The target is an archaeal inosine-5'-monophosphate dehydrogenase.

Target sequence: METGVKAGDCMRRSLVTISEDASMYEAARVMTEAKVGGLLVTDSKKKIYAIMTDDDIVRKAVATKKMDLKVKDIASKPLVGVSASADINEAAKLMGQKNIKRLAVFDAGKIVGIMSERDIVRISPSLYDLIAEKEHLKQ

Starting nanobody, numbered sequentially along the chain: QVQLVESGGGLVQAGGSLRLSCAASGFTDDPLMMYWYRQAPGKEREWVAAILVDSDFTEYADSVKGRFTISRDNAKNTVYLQMNSLKPEDTAVYYCYVLDDGEYWGQGTQVTVSA

A model of the two together, with the target as the first chain:
């Protein structure tokens, strides 16, 4: 069901990035200062290729006592995206199909933001069932 | 050296189809994003479509949505633009584009759509 709300209308516009070579501590500090739960990961050419989340830090570094890992070791790959002009139901379907909670948002081939499951649910709570149902089916 | 080579342009009647190809070579790593742009006579170059190489993500300008499809063959490092339901307004030189450690443009391929 089309909602009429576009990904570009509900995304976080701030492009908060982190180098793939950064430490877990640096990544956590950037998240805290910018008040975000997800960072766009850059390679040595400054190209964005992945998303790293606070959940990644908790599950992959802290819980395993591997705080020496770098961003590149735990970032979620490949980068998954949606157009800024796409309806948010398309974003929700994609999150469910890929079992992910965050998407890069593109406009004319350029990253312009990040969209999270929370961003979608705040506008259309019914889309949460779509995301959650697909996750259960993949189990 | 880096090279982008377009092919597949030509003359076609309105309502027809063409498939453009862009072969990329000389990159040390595969490009993350590949793009199609076009430039009509007397107009600025405009973006047409983009594809994220390691993902299913594609994106289109409003003027071509539903008519054009961008795709790729990773084994050949080649990007395609399938152009259906062509209109005279689609007449332009079509360019393949990559942003990597710099900007790289192909030489372009002419598409002419007659009424």

All structures and binding changes described here are computational predictions, not experimental observations.

Y35W+L52I+F57L is predicted to bind far worse than the starting nanobody, which remains the working design. Before mutation, binder Tyr35 hydrogen-bonds to the backbone of target Gly109, while in CDR2 Leu52 rests on target Leu79 and Phe57 covers target Gly81, Val82, Ser83 and Phe106. The mutant cannot be placed reliably on the target, and the loss cannot be assigned to any one mutation.

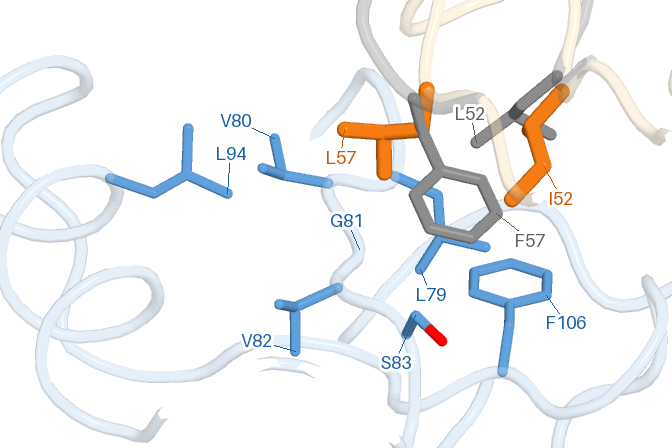
F57L and L52I overlaid on the earlier pose, with old side chains gray, new ones orange and target residues, including Leu79, Val82 and Phe106, blue. Each close-up shows one of several predicted models, with close polar atoms joined by dashes; a bond that most other predictions lack is treated as absent in the text.

With T28R, predicted affinity decreases. Thr28, in the binder's CDR1, only grazes target Lys45. An arginine there might be repelled by the lysine's positive charge, but the mutant has no dependable bound structure to check this against.

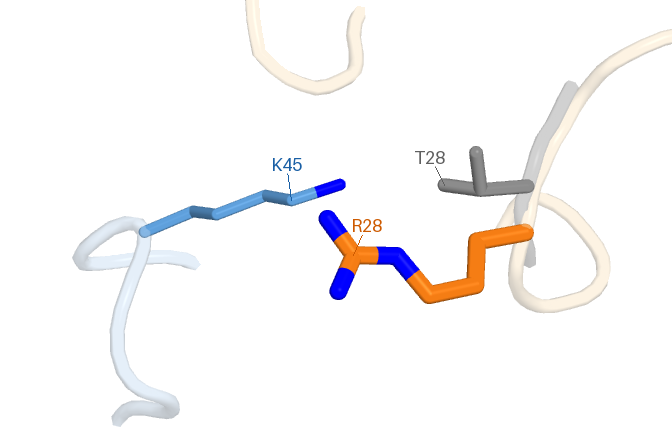
T28R beside target Lys45.

Y35D is strongly disfavored by the calculation. The binder's Tyr35 lies against target Gly109 as well as hydrogen-bonding to its backbone. Aspartate is much shorter and carries a charge that is costly to bury, so it probably fills neither role. Its actual contacts are unresolved.

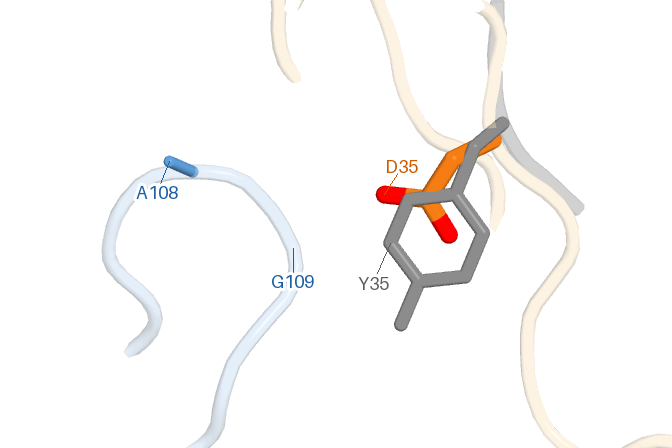
Y35D with target Ala108 and Gly109.

Y35F is expected to be a much weaker binder, and no clear binding mode emerges. Phenylalanine keeps the binder's aromatic ring and removes only the hydroxyl. This suggests that covering target Gly109 is not enough, and that the hydrogen bond to its backbone matters.

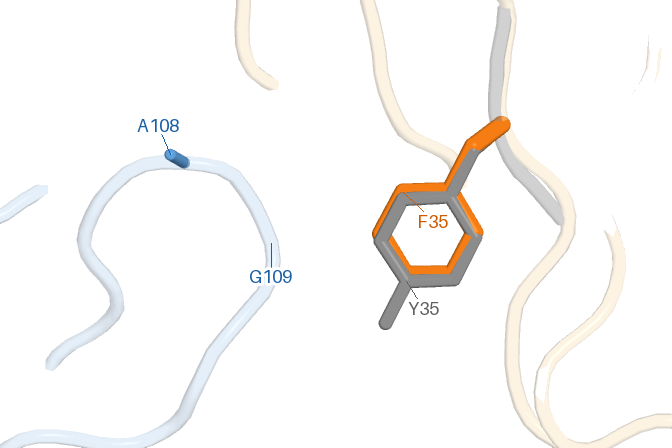
Y35F superimposed on the earlier pose, near target Ala108 and Gly109.

Predicted affinity decreases sharply with D56T. Asp56, in the binder's CDR2, has no consistent partner on the target in the working design, and the mutant's placement is uncertain. The contacts do not explain this result.

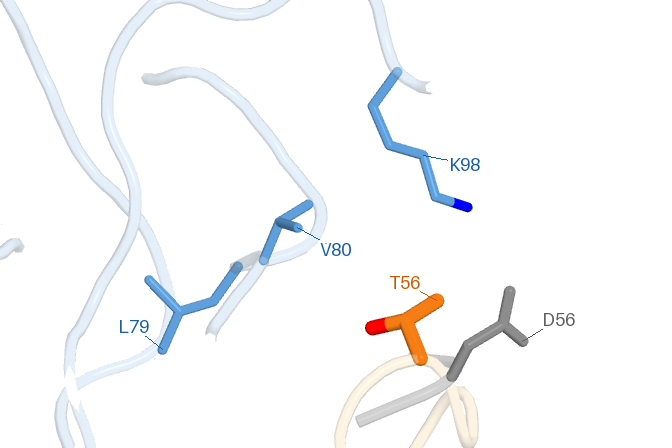
D56T overlaid on the earlier pose, with target Leu79, Val80 and Lys98.

L32R is predicted to bind better and becomes the working design. Leu32, in CDR1, leans on target Tyr49. Arginine keeps that contact and also reaches target Asp43 to form a salt bridge. Its long hydrocarbon stem and charged tip plausibly suit a patch where an aromatic ring sits beside an acid. Elsewhere, binder Ser55 gains a hydrogen bond to the backbone of target Leu79, while framework Lys65 loses one to target Ser85.

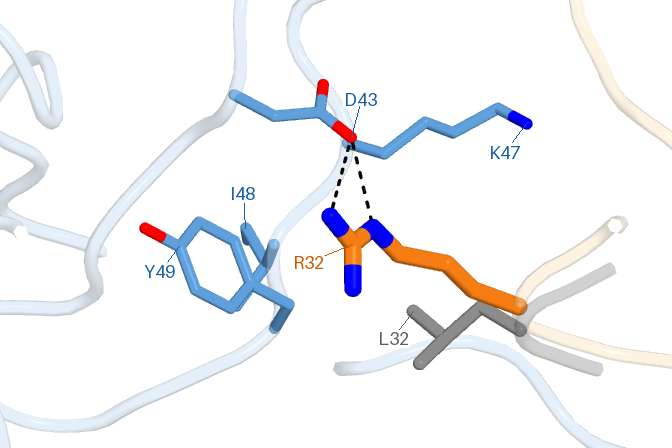
L32R among target Asp43, Lys47 and Tyr49.

Adding Y35I gives a mutant that is predicted to bind much worse, with no trustworthy bound arrangement. Isoleucine is hydrophobic, but its branched side chain cannot replace the hydrogen bond from binder Tyr35 to target Gly109. As with phenylalanine, nonpolar bulk alone appears insufficient.

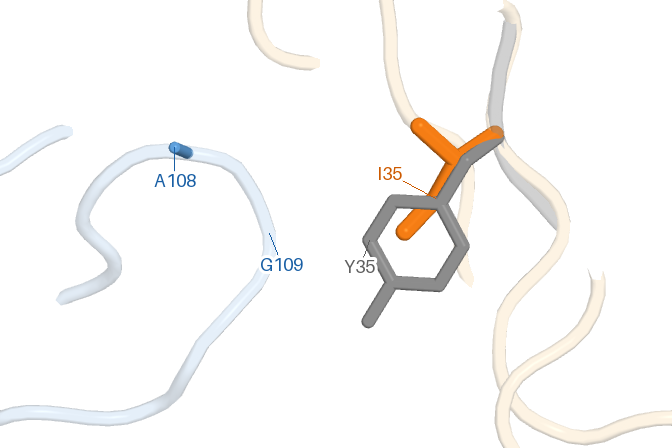
Y35I set onto the earlier pose, beside target Ala108 and Gly109.

The calculation strongly disfavors F57Y. In the working design, binder Phe57 lies across target Gly81, Val82 and Phe106. Tyrosine adds only a hydroxyl, which may crowd this largely nonpolar surface or be buried without a partner. Both explanations are tentative, since the mutant is not positioned with any certainty.

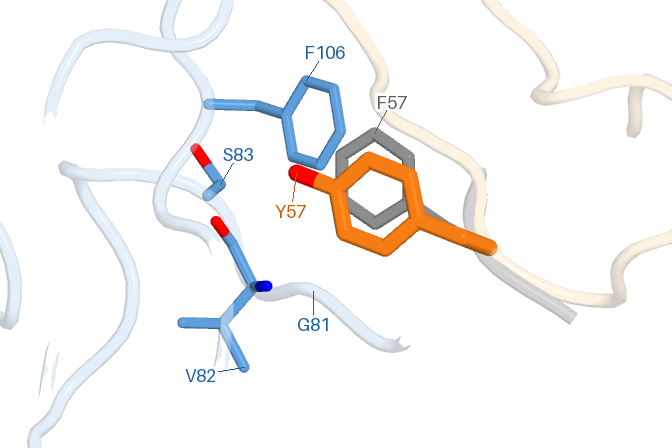
F57Y overlaid on the earlier pose, with target Gly81, Val82, Ser83 and Phe106.

M33Y+F57Q+D101N is expected to be a far weaker binder. Binder Met33 normally contacts target Phe106 and Gly109, and Phe57 shares that same target ring, whereas Asp101 in CDR3 has no lasting contact. The mutant yields no reliable complex. Enlarging residue 33 or making residue 57 polar could disturb the packing around Phe106, but the effects are not separated.

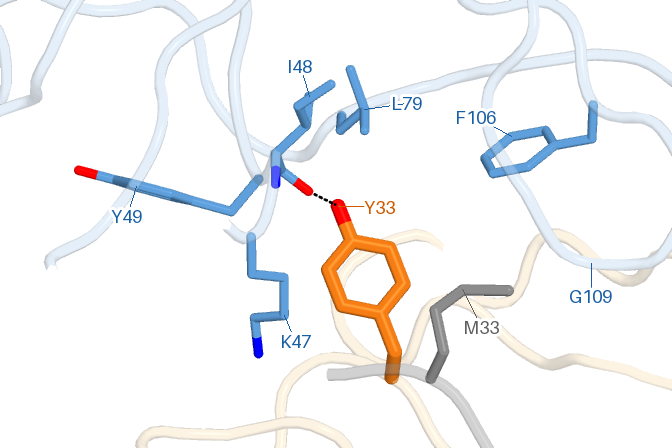
M33Y with target residues including Tyr49, Leu79, Phe106 and Gly109.

With R32I+D56G+L99D, predicted affinity increases, and all three mutations enter the working design. Binder Ile32 gives up the salt bridge to target Asp43 and sits against target Lys47 and Tyr49. Binder Asp56, which in the L32R background pairs with target Lys98, becomes a glycine with no stable contact. In CDR3, a backbone hydrogen bond from Leu99 to target Lys47 gives way to a salt bridge from Asp99. Binder Leu52 also picks up target Phe106. An acid facing this lysine-bearing loop is a plausible source of the gain, though no single mutation can be credited.

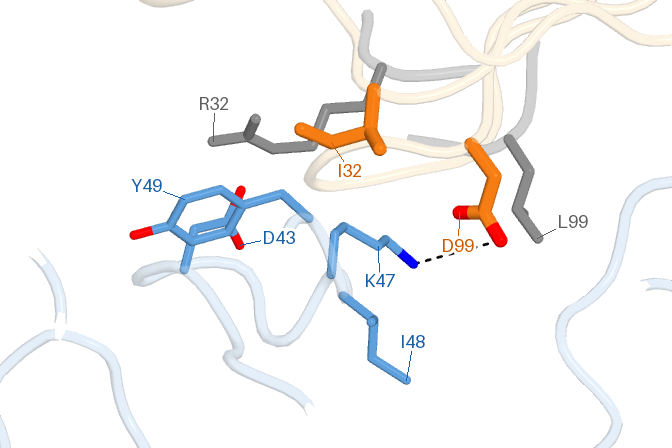
R32I and L99D with target Asp43, Lys47 and Tyr49.

L52M+S55D+D100G is predicted to bind worse than the new working design. Binder Met52 keeps target Leu79 but loses Phe106. Asp55 retains neither the serine's contact with target Pro78 nor its hydrogen bond to the Leu79 backbone. In CDR3, Gly100 forfeits the aspartate's salt bridge to target Lys45 and merely brushes Lys47. Binder Asp29 now pairs with Lys45 instead, apparently without making up for the combined losses.

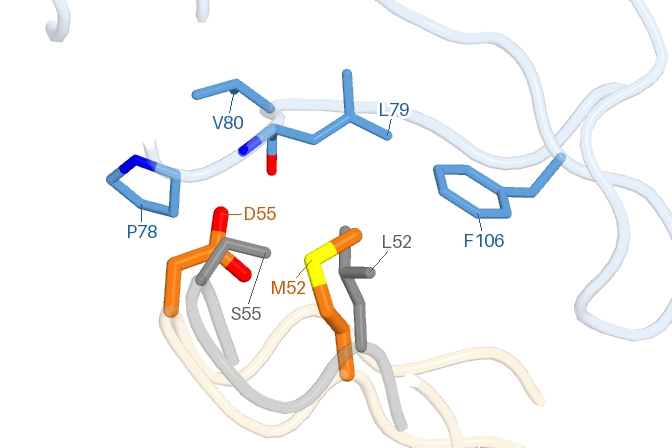
L52M and S55D near target Pro78, Leu79 and Phe106.

L52F is disfavored by the calculation. The binder's new phenylalanine touches target Leu79 and Phe106, as leucine does, and extends to target Tyr49. Binder Ile32, however, loses its own contact with Tyr49. The larger ring seems to compete with a neighbor for the same surface, so its extra reach need not be a net gain.

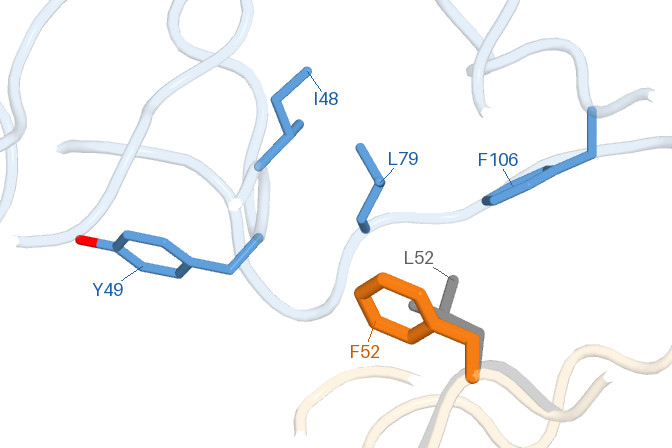
L52F among target Tyr49, Leu79 and Phe106.

I32R is expected to be a stronger binder and is carried forward, alongside Gly56 and Asp99. Binder residue 32 trades isoleucine's contact with target Lys47 for the restored salt bridge to target Asp43, and still rests on Tyr49. Single mutations now favor arginine over both leucine and isoleucine, which supports a role for the charge pair. The earlier triple mutant therefore probably gained from D56G, L99D or both, despite R32I.

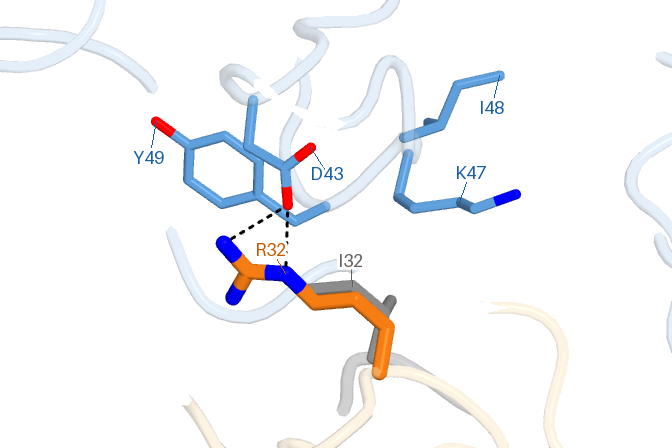
I32R with target Asp43, Lys47 and Tyr49.

L52Q leaves predicted affinity about the same, and the working design keeps leucine. Glutamine only skims target Leu79 and Phe106, which leucine contacts more fully, and binder Ser55 loses its hydrogen bond to the Leu79 backbone. These interactions may contribute little, or something not evident in the contacts may offset their loss.

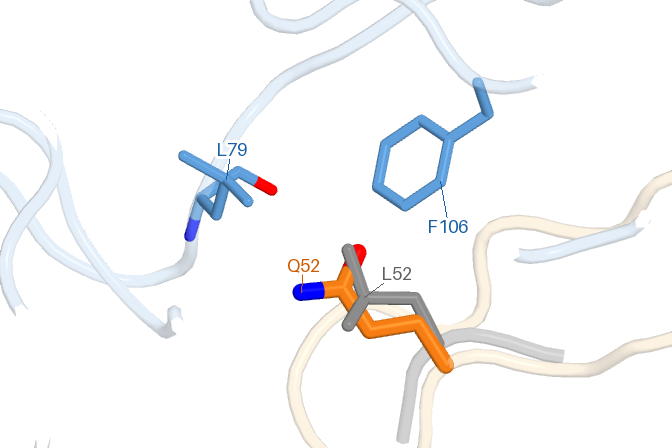
L52Q beside target Leu79 and Phe106.

Y35Q+A50S+S55T brings a large decrease in predicted affinity. Binder Gln35 loses the tyrosine's hydrogen bond and makes only glancing contact with target Ala108 and Gly109. Ser50 in CDR2 remains as marginal as the alanine it replaces. Binder Thr55 keeps target Pro78 but lacks the hydrogen bond to Leu79, and binder Leu52 slips off Leu79 too. The earlier single mutants make the loss of Tyr35 a likely contributor, although it is not isolated here.

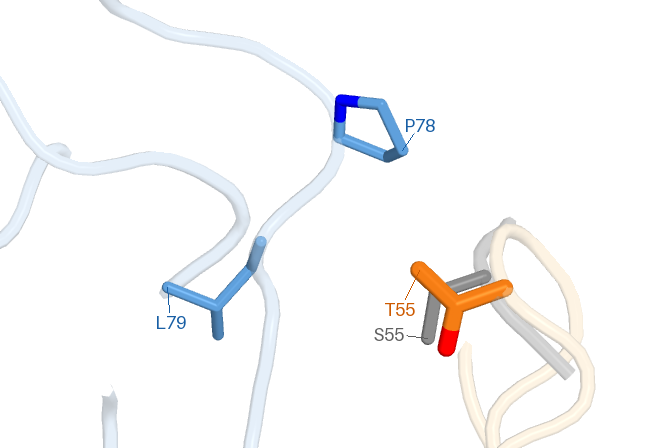
S55T next to target Pro78 and Leu79.

D29I+A50P+E59L is predicted to bind far worse, and its bound geometry is undetermined. In the working design, binder Asp29 and Ala50 scarcely reach target Lys45 and Gly109, respectively. Binder Glu59 is much more involved: it lies against target Ser83, Phe106 and Asp107, and hydrogen-bonds to Ser83 and the backbone of Ala108 and Gly109. Leucine removes a like charge near Asp107 but cannot make those bonds, and proline at 50 could distort the binder's strand. Either might contribute to the loss.

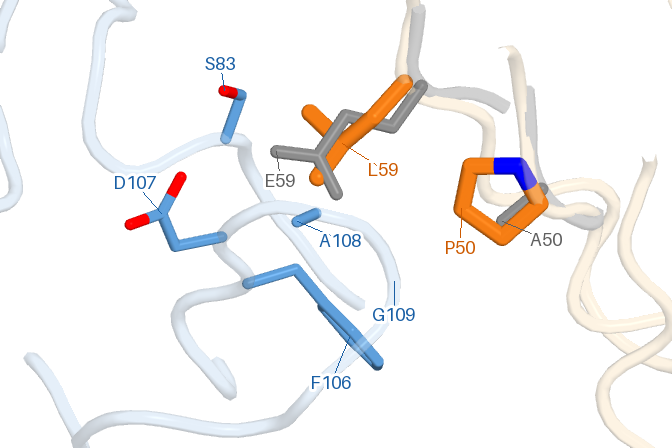
E59L and A50P overlaid on the earlier pose, with target Ser83 and Phe106 through Gly109.

S55N is expected to be a weaker binder. Asparagine preserves both the serine's contact with target Pro78 and the hydrogen bond to the Leu79 backbone, but binder Leu52 loses target Phe106. The larger side chain may shift CDR2, since its own contacts offer no explanation.

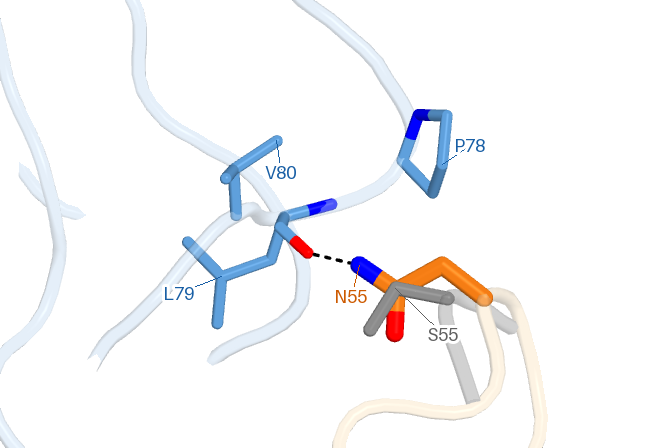
S55N with target Pro78, Leu79 and Val80.

The best design overall carries L32R+D56G+L99D and is predicted to bind far better than the starting nanobody, with a confidently modelled interface.

Final sequence: QVQLVESGGGLVQAGGSLRLSCAASGFTDDPRMMYWYRQAPGKEREWVAAILVDSGFTEYADSVKGRFTISRDNAKNTVYLQMNSLKPEDTAVYYCYVDDDGEYWGQGTQVTVSA

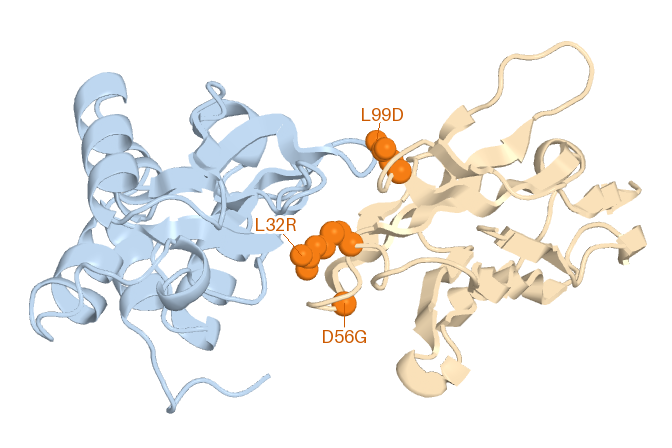
The whole final complex, with the target pale blue, the binder pale orange and the changes L32R, D56G and L99D as orange spheres.

The predictions favor a binder that combines a close fit around target Phe106 to Gly109 with complementary charges along target Asp43 to Lys47. For the fit, they favor tyrosine at binder position 35, whose hydroxyl appears to anchor it to the Gly109 backbone, and phenylalanine at 57, over target Gly81, Val82 and Phe106. Binder Met33 and Trp47 add packing and Glu59 supplies hydrogen bonds, although none of these is tested alone.

For the charged loop, the calculation prefers arginine at binder position 32, which meets both Asp43 and Tyr49 of the target. The best design also sets aspartates at 99 and 100 against target Lys47 and Lys45, and has glycine at 56, but the evidence for these comes only from combined mutations. Near target Pro78 and Leu79, a small serine is favored at binder position 55, while 52 accepts leucine or glutamine.

The predictions argue against replacing binder Tyr35, adding a hydroxyl to Phe57, putting phenylalanine at 52, enlarging Ser55 or placing arginine at 28 near target Lys45. At the two aromatic positions, even a difference of one hydroxyl carries a large predicted cost.